# Fitting a minibinder to a bacterial UspA domain

The binder covered a largely hydrophobic surface of a bacterial UspA domain-containing protein: an exposed β-strand near the C-terminus, flanked by a helix on one side and by a loop and another helix on the other. The 87-residue starting design paired its second strand with the target's and laid helices on either side.

Target sequence: MKILVGYDGSKVAEEAVKLAQKHGHAFKAEIYILTSLMQSPTLKKEDIDKAESKLEKLRTAFKIDDIPCETQASVNFQSPGEHLVYYAKDNNIDEIIIGVRRRSKVGKMVFGSTAQYVILEAPCPVLAVK

Starting binder: MRRRIRFRLSEEDEELLEELEEEVEEMKEYLKKNKNVFVIIVSKDEKKKLLSDKEKLKEFFESVFEFFKKYNEGEGKRVTVLTIFLL

Structure prediction before any mutation:
Amino acid sequence: MKILVGYDGSKVAEEAVKLAQKHGHAFKAEIYILTSLMQSPTLKKEDIDKAESKLEKLRTAFKIDDIPCETQASVNFQSPGEHLVYYAKDNNIDEIIIGVRRRSKVGKMVFGSTAQYVILEAPCPVLAVK
Amino acid sequence: MRRRIRFRLSEEDEELLEELEEEVEEMKEYLKKNKNVFVIIVSKDEKKKLLSDKEKLKEFFESVFEFFKKYNEGEGKRVTVLTIFLL
Repeated sequence: MKILVGYDGSKVAEEAVKLAQKHGHAFKAEIYILTSLMQSPTLKKEDIDKAESKLEKLRTAFKIDDIPCETQASVNFQSPGEHLVYYAKDNNIDEIIIGVRRRSKVGKMVFGSTAQYVILEAPCPVLAVK
Repeated sequence: MRRRIRFRLSEEDEELLEELEEEVEEMKEYLKKNKNVFVIIVSKDEKKKLLSDKEKLKEFFESVFEFFKKYNEGEGKRVTVLTIFLL
């Protein structure tokens, strides 16, 4: 079983990682953690280095817990949601776990653009954790 | 077509459910075109129970995965999406 986690370093992304850890134990799953950075004029090497550093800490934590884990920080022209969906198709991912948070301007919850795209386009079940 | 499975909900979970339903409704016209949409909502209390019991966790998600596989194999032309919200 292959589980993909979308990770942007947010608090809800940490909840997604915790859920992946429990699924890794329960299903003896392989964990793939992806940080997608959209190519833009404002993207700096420091942003990439920070993403890689956080991913390495996560990879180490899963290794200590004897759960197979691969991590990737990628820069591309696709949005993070598009990248997660294509990665899931290309790697035969069985489950995507993402963090979602309440964001509302007029008392309504609005999905972020990444979560919205993944929920609508994923080729497999999506777990949205808060 | 959208499906929702509800467990016993706290007052906080009911508010979150209403917000989630509004979010899904706002996307409704976009979703209706060519997709089957399934939504499962797991309350905060049920999430805690699932995450504390590996056998219940496996049983729940295995049944969801079997449902997803069965439905996709049976639909032919429509793409199926399934989301589980863990409150």

All structures and affinities described here are computed predictions, with no binding measurements behind them. Each variant was made from the best design so far, called the reference, and compared with it. Changed residues always belong to the binder.

## 1. M27I

Met27, in the first helix, rested on the target's Phe111, Gln116 and Leu120. With isoleucine, predicted affinity was about the same. The branched side chain reached the same residues, suggesting that either hydrophobic shape suits this patch.

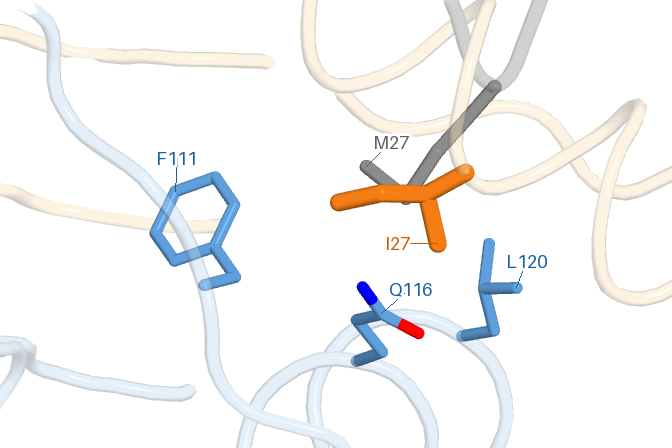
M27I beside target Phe111, Gln116 and Leu120, with the old side chain gray, the new one orange and target residues blue. The close-ups each come from a single predicted structure, whose polar contacts are dashed; the discussion ignores those that don't recur across predictions.

## 2. K47F

Lys47, in the second helix, only grazed the target's Val129 and Lys130. The change was expected to have little effect on affinity. Phenylalanine reached target Leu19, but binder Leu51 lost a backbone hydrogen bond to target Lys22, perhaps offsetting the gain.

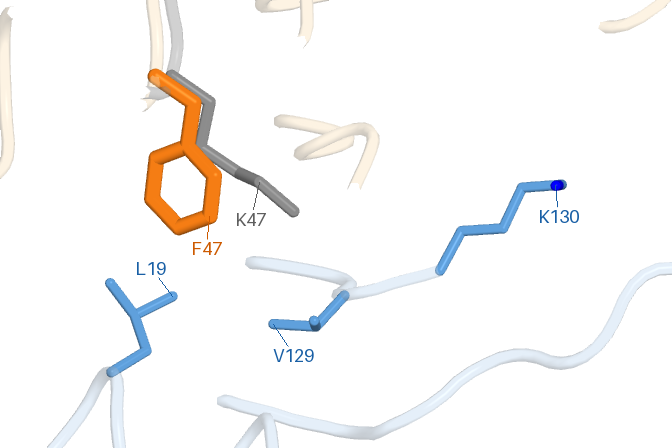
K47F with target Leu19, Val129 and Lys130.

## 3. L16M/L57M/F61W

Leu16, in the first helix, touched target Met109 and Lys130. In the third helix, Leu57 met target Lys22 and His23, while Phe61 lay against His23, Phe27 and Leu127. Together the changes left predicted affinity similar. Trp61 added a hydrogen bond to His23, whereas Met16 lost Met109 and Met57 lost His23, so opposing effects may have cancelled.

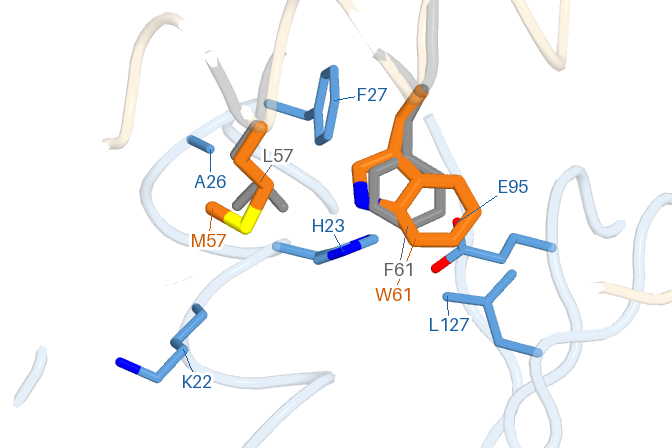
F61W and L57M with target Lys22, His23, Ala26, Phe27, Glu95 and Leu127.

## 4. L82K

Leu82, in the pairing strand, hydrogen-bonded through its backbone to target Val126. Predicted affinity was far lower with lysine, and no reliable binding mode emerged. Lysine has the same backbone groups, so the likely problem was a charge beside the target's hydrophobic Ile119 and Leu120.

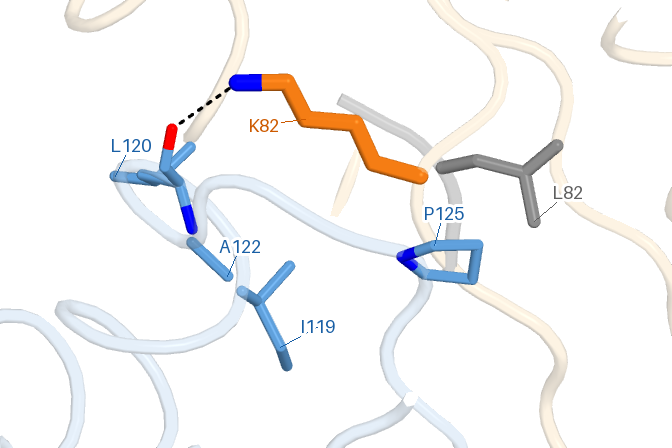
L82K with target Ile119, Leu120, Ala122 and Pro125.

## 5. I84Y

Ile84 paired with the backbone of target Val126 and Ala128, and its side chain touched Leu127. Tyrosine made no appreciable difference to predicted affinity. It lay against target Val100 and Lys130 instead, and binder Val81 replaced Leu82 as Val126's partner. The strand apparently accommodated the ring by slipping its register.

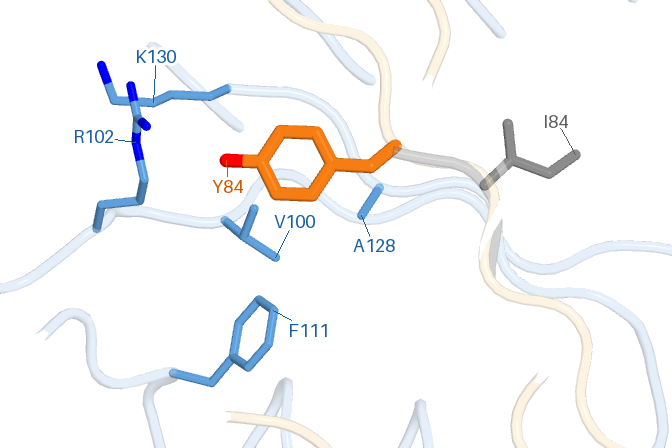
I84Y, with the old binder laid onto the new pose, near target Val100, Arg102, Phe111, Ala128 and Lys130.

## 6. F68W

Phe68, in the third helix, covered the target's Cys124 and Pro125. Predicted affinity held steady with tryptophan. The larger ring also reached Pro123, so there seemed to be spare room here but little reward for filling it.

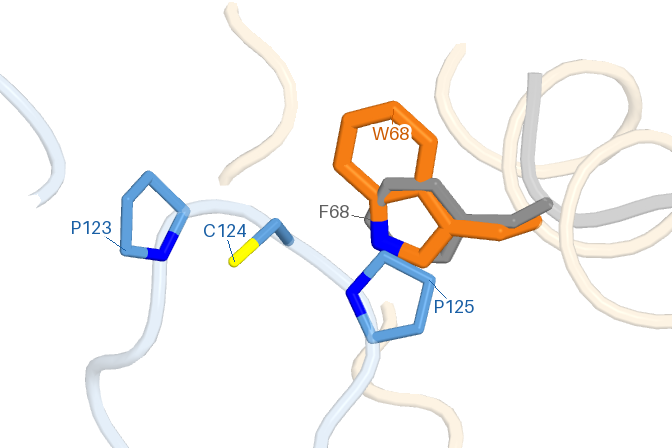
F68W with target Pro123, Cys124 and Pro125.

## 7. E62S

Glu62, also in the third helix, leaned on target Phe27. Serine was expected to enhance affinity, and this variant became the reference.

Ser62 itself hardly reached Phe27, but the interface rearranged. Binder Val64 met target Pro125, and Lys33 replaced Lys35 in a salt bridge to target Glu121. The strand also shifted register, leaving binder Val81 paired with target Val126, and Thr83 with Val126 and Ala128. Removing a carboxylate from beside an aromatic ring may have helped, although the contacts do not single out a cause.

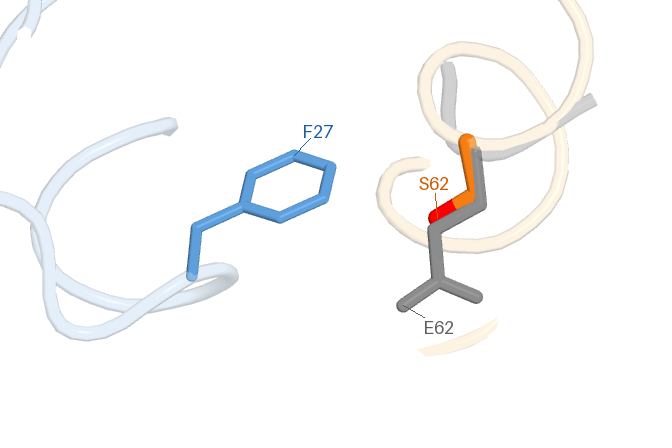
E62S beside target Phe27.

## 8. K33Y/K54D/K77Y

Loop residues Lys33 and Lys77 respectively formed the salt bridge to target Glu121 and touched target Pro123; Lys54, in the third helix, rested on target Ala26. Predicted affinity barely moved. Neither tyrosine held a persistent contact, while Asp54 kept Ala26 and hydrogen-bonded to target His25. The salt bridge was either dispensable or compensated.

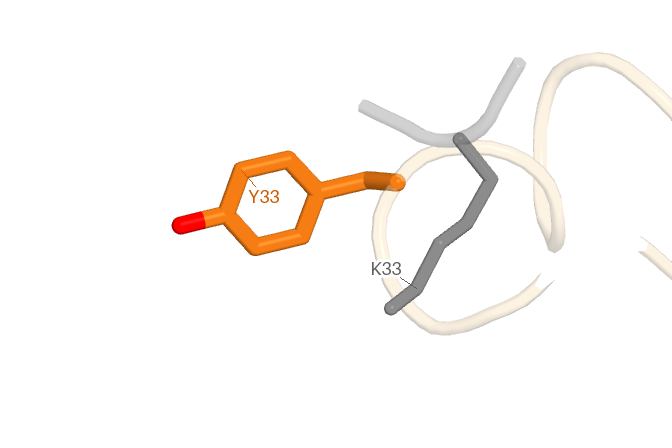
K33Y, with the old binder laid onto the new pose and no target residue near enough to draw.

## 9. L57F

In this reference, Leu57 touched only target Lys22. Predicted affinity was higher with phenylalanine, which was carried forward alongside Ser62. The ring spanned target Lys22, His23, Ala26 and Phe27, and binder Leu51 and Lys54 gained hydrogen bonds to the same helix. A broad, flat side chain probably filled this surface better than leucine or the methionine tried in combination earlier.

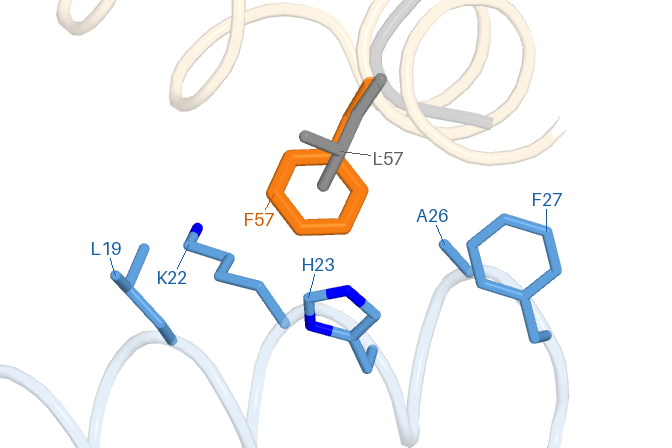
L57F with target Leu19, Lys22, His23, Ala26 and Phe27.

## 10. L87N

The C-terminal Leu87 lay against target Glu15, Val129 and Lys130, pairing with the backbone of Lys130. Asparagine left predicted affinity essentially unchanged. It retained only Lys130, through packing and a hydrogen bond, which suggests the leucine's wider contacts contributed little.

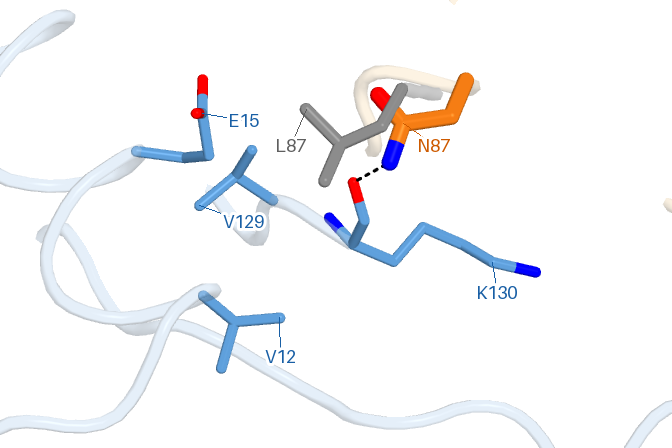
L87N with target Val12, Glu15, Val129 and Lys130.

## 11. T83Y

Thr83 sat mid-strand, bonded to the backbone of target Val126 and Ala128 and touching Leu127. Tyrosine was expected to reduce affinity. The pairing survived and the ring added packing on Val126, but binder Phe61 lost target Glu95 and Val64 lost Pro125. Its bulk may have pushed the third helix away.

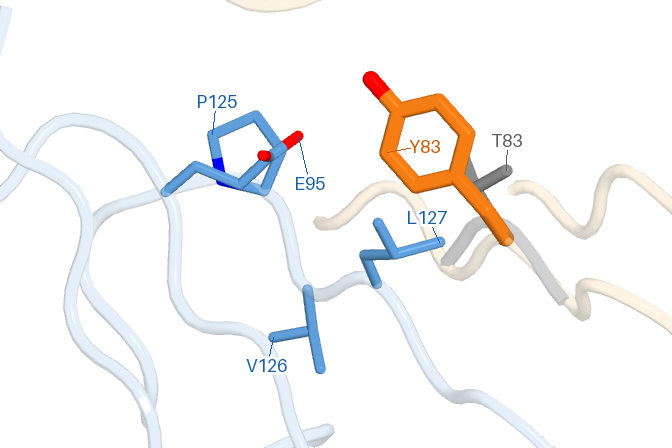
T83Y with target Glu95, Pro125, Val126 and Leu127.

## 12. D13E/E23Q/L31K

In the first helix, Asp13 had no lasting target contact, Glu23 touched target Val110 and Phe111 and hydrogen-bonded to the latter's backbone, and Leu31 met target Leu120. The result was comparable predicted affinity. Glu13 remained unengaged, Gln23 bonded to the backbone of Met109 instead, and Lys31 still touched Leu120, presumably through its aliphatic stem.

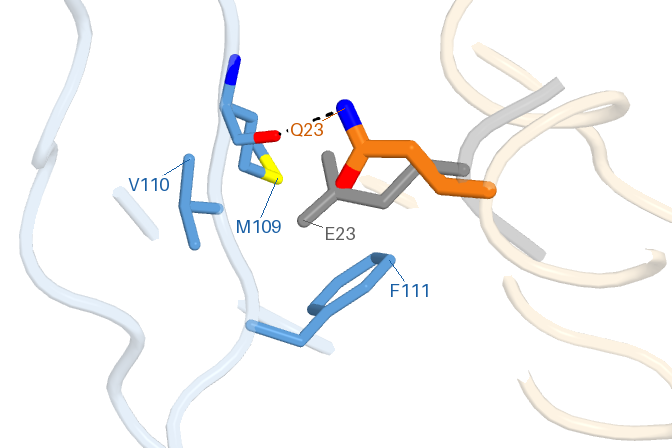
E23Q with target Met109, Val110 and Phe111.

## 13. K54E

Lys54 now hydrogen-bonded to the backbone of target His25 as well as touching Ala26. Reversing its charge neither raised nor lowered predicted affinity appreciably. Glutamate kept only the Ala26 contact, so the hydrogen bond appeared to matter little.

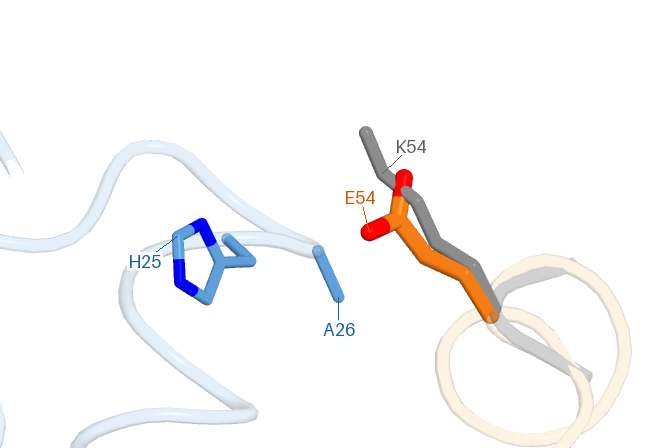
K54E with target His25 and Ala26.

## 14. K77F

Lys77 made no consistent target contact in this reference. Phenylalanine was expected to reduce affinity sharply, and the complex could not be modelled with confidence. The contacts do not explain this, particularly as tyrosine had been tolerated here among other changes in an earlier reference.

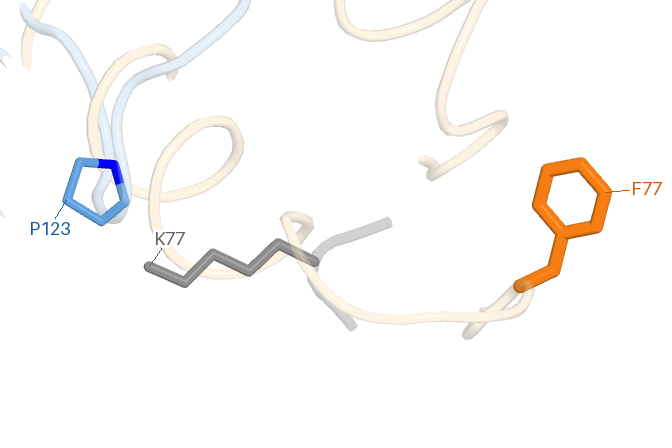
K77F near target Pro123, with the variant laid onto the earlier design's pose.

## 15. T83D

This change returned to Thr83, paired with target Val126 and Ala128 and resting on Leu127. Predicted affinity was much lower, with no dependable pose. Aspartate is a poor strand former and would put a charge against Leu127. Together with the tyrosine result, this pointed to a site preferring a compact, uncharged residue.

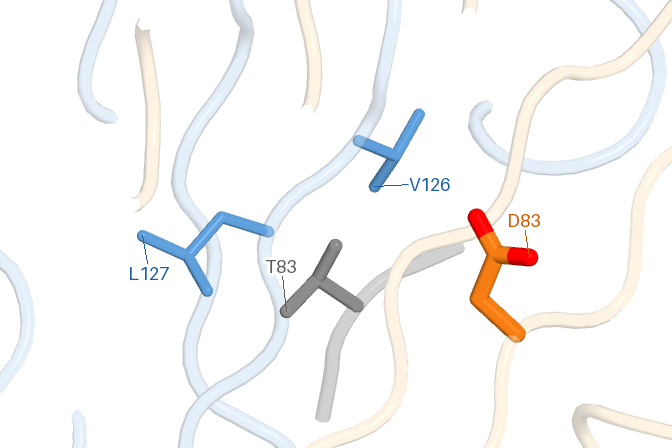
T83D with target Val126 and Leu127, the variant laid onto the earlier design's pose.

## 16. L86E

Leu86, just beyond the strand, lay against target Lys130. With glutamate, predicted affinity fell steeply. Despite their opposite charges, Glu86 scarcely reached Lys130; the binder shifted, and its Lys35 lost hold of target Leu120 and Ala122. The leucine may have helped seat the strand's end through hydrophobic packing.

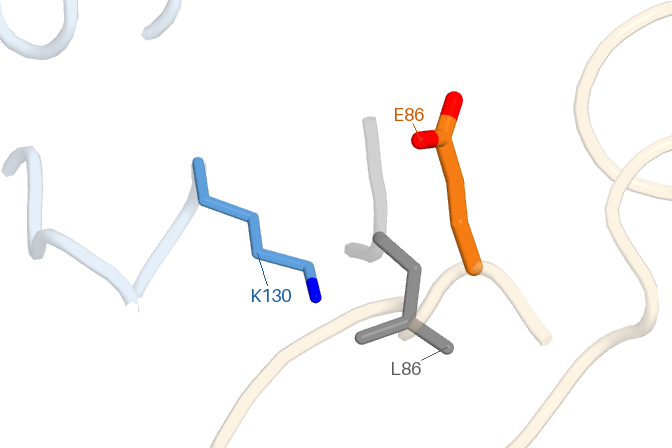
L86E beside target Lys130.

## 17. I84V/F85L/L87N

Ile84 now only brushed target Ala128 and Lys130. Phe85 packed against target Leu19 and Leu127 and paired with Ala128 and Lys130, while Leu87 touched Glu15, Val129 and Lys130. The combination was expected to enhance affinity and became the reference.

Val84 made only glancing contact with Met109 and Ala128, Leu85 kept its packing and the Ala128 pairing, and Asn87 touched Lys130. Smaller side chains may have let the strand settle, but the contacts show no clear gain. L87N alone had made little difference, and the other changes were not tested separately.

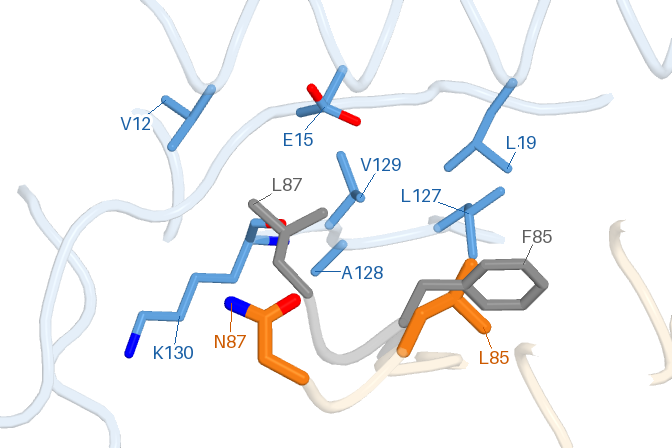
F85L and L87N with target Val12, Glu15, Leu19, Leu127, Ala128, Val129 and Lys130.

## What this target wants

The best design carried L57F/E62S/I84V/F85L/L87N, with a confidently modelled interface and much higher predicted affinity than the start.

Final binder: MRRRIRFRLSEEDEELLEELEEEVEEMKEYLKKNKNVFVIIVSKDEKKKLLSDKEKFKEFFSSVFEFFKKYNEGEGKRVTVLTVLLN

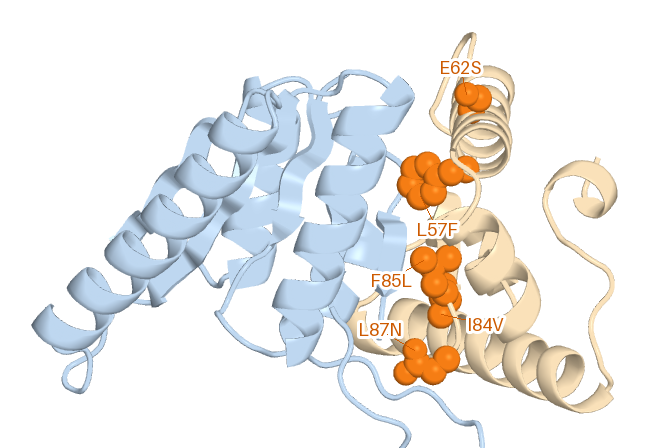
The final complex, with the target pale blue, the binder pale orange and side chains that differ from the start as orange spheres.

The predictions favored a strand paired with target Val126 and Ala128 through binder Val81, Thr83 and Leu85. Its preferred side chains were hydrophobic at 82, compact and uncharged at 83, and moderately sized and aliphatic at 84 and 85, though that last preference came from a combined change.

On one flank, they favored aromatic residues at binder positions 57 and 61 against target His23 and Phe27, with a small serine at 62 and another aromatic at 68 over Pro125. On the other, methionine or isoleucine at 27 covered target Phe111 and Leu120. Positions 47, 54 and 87 were tolerant, and extra contacts alone did not ensure higher predicted affinity.

The changes to avoid, by these predictions, were lysine at 82, aspartate or tyrosine at 83, glutamate at 86 and, for reasons that remained unclear, phenylalanine at 77.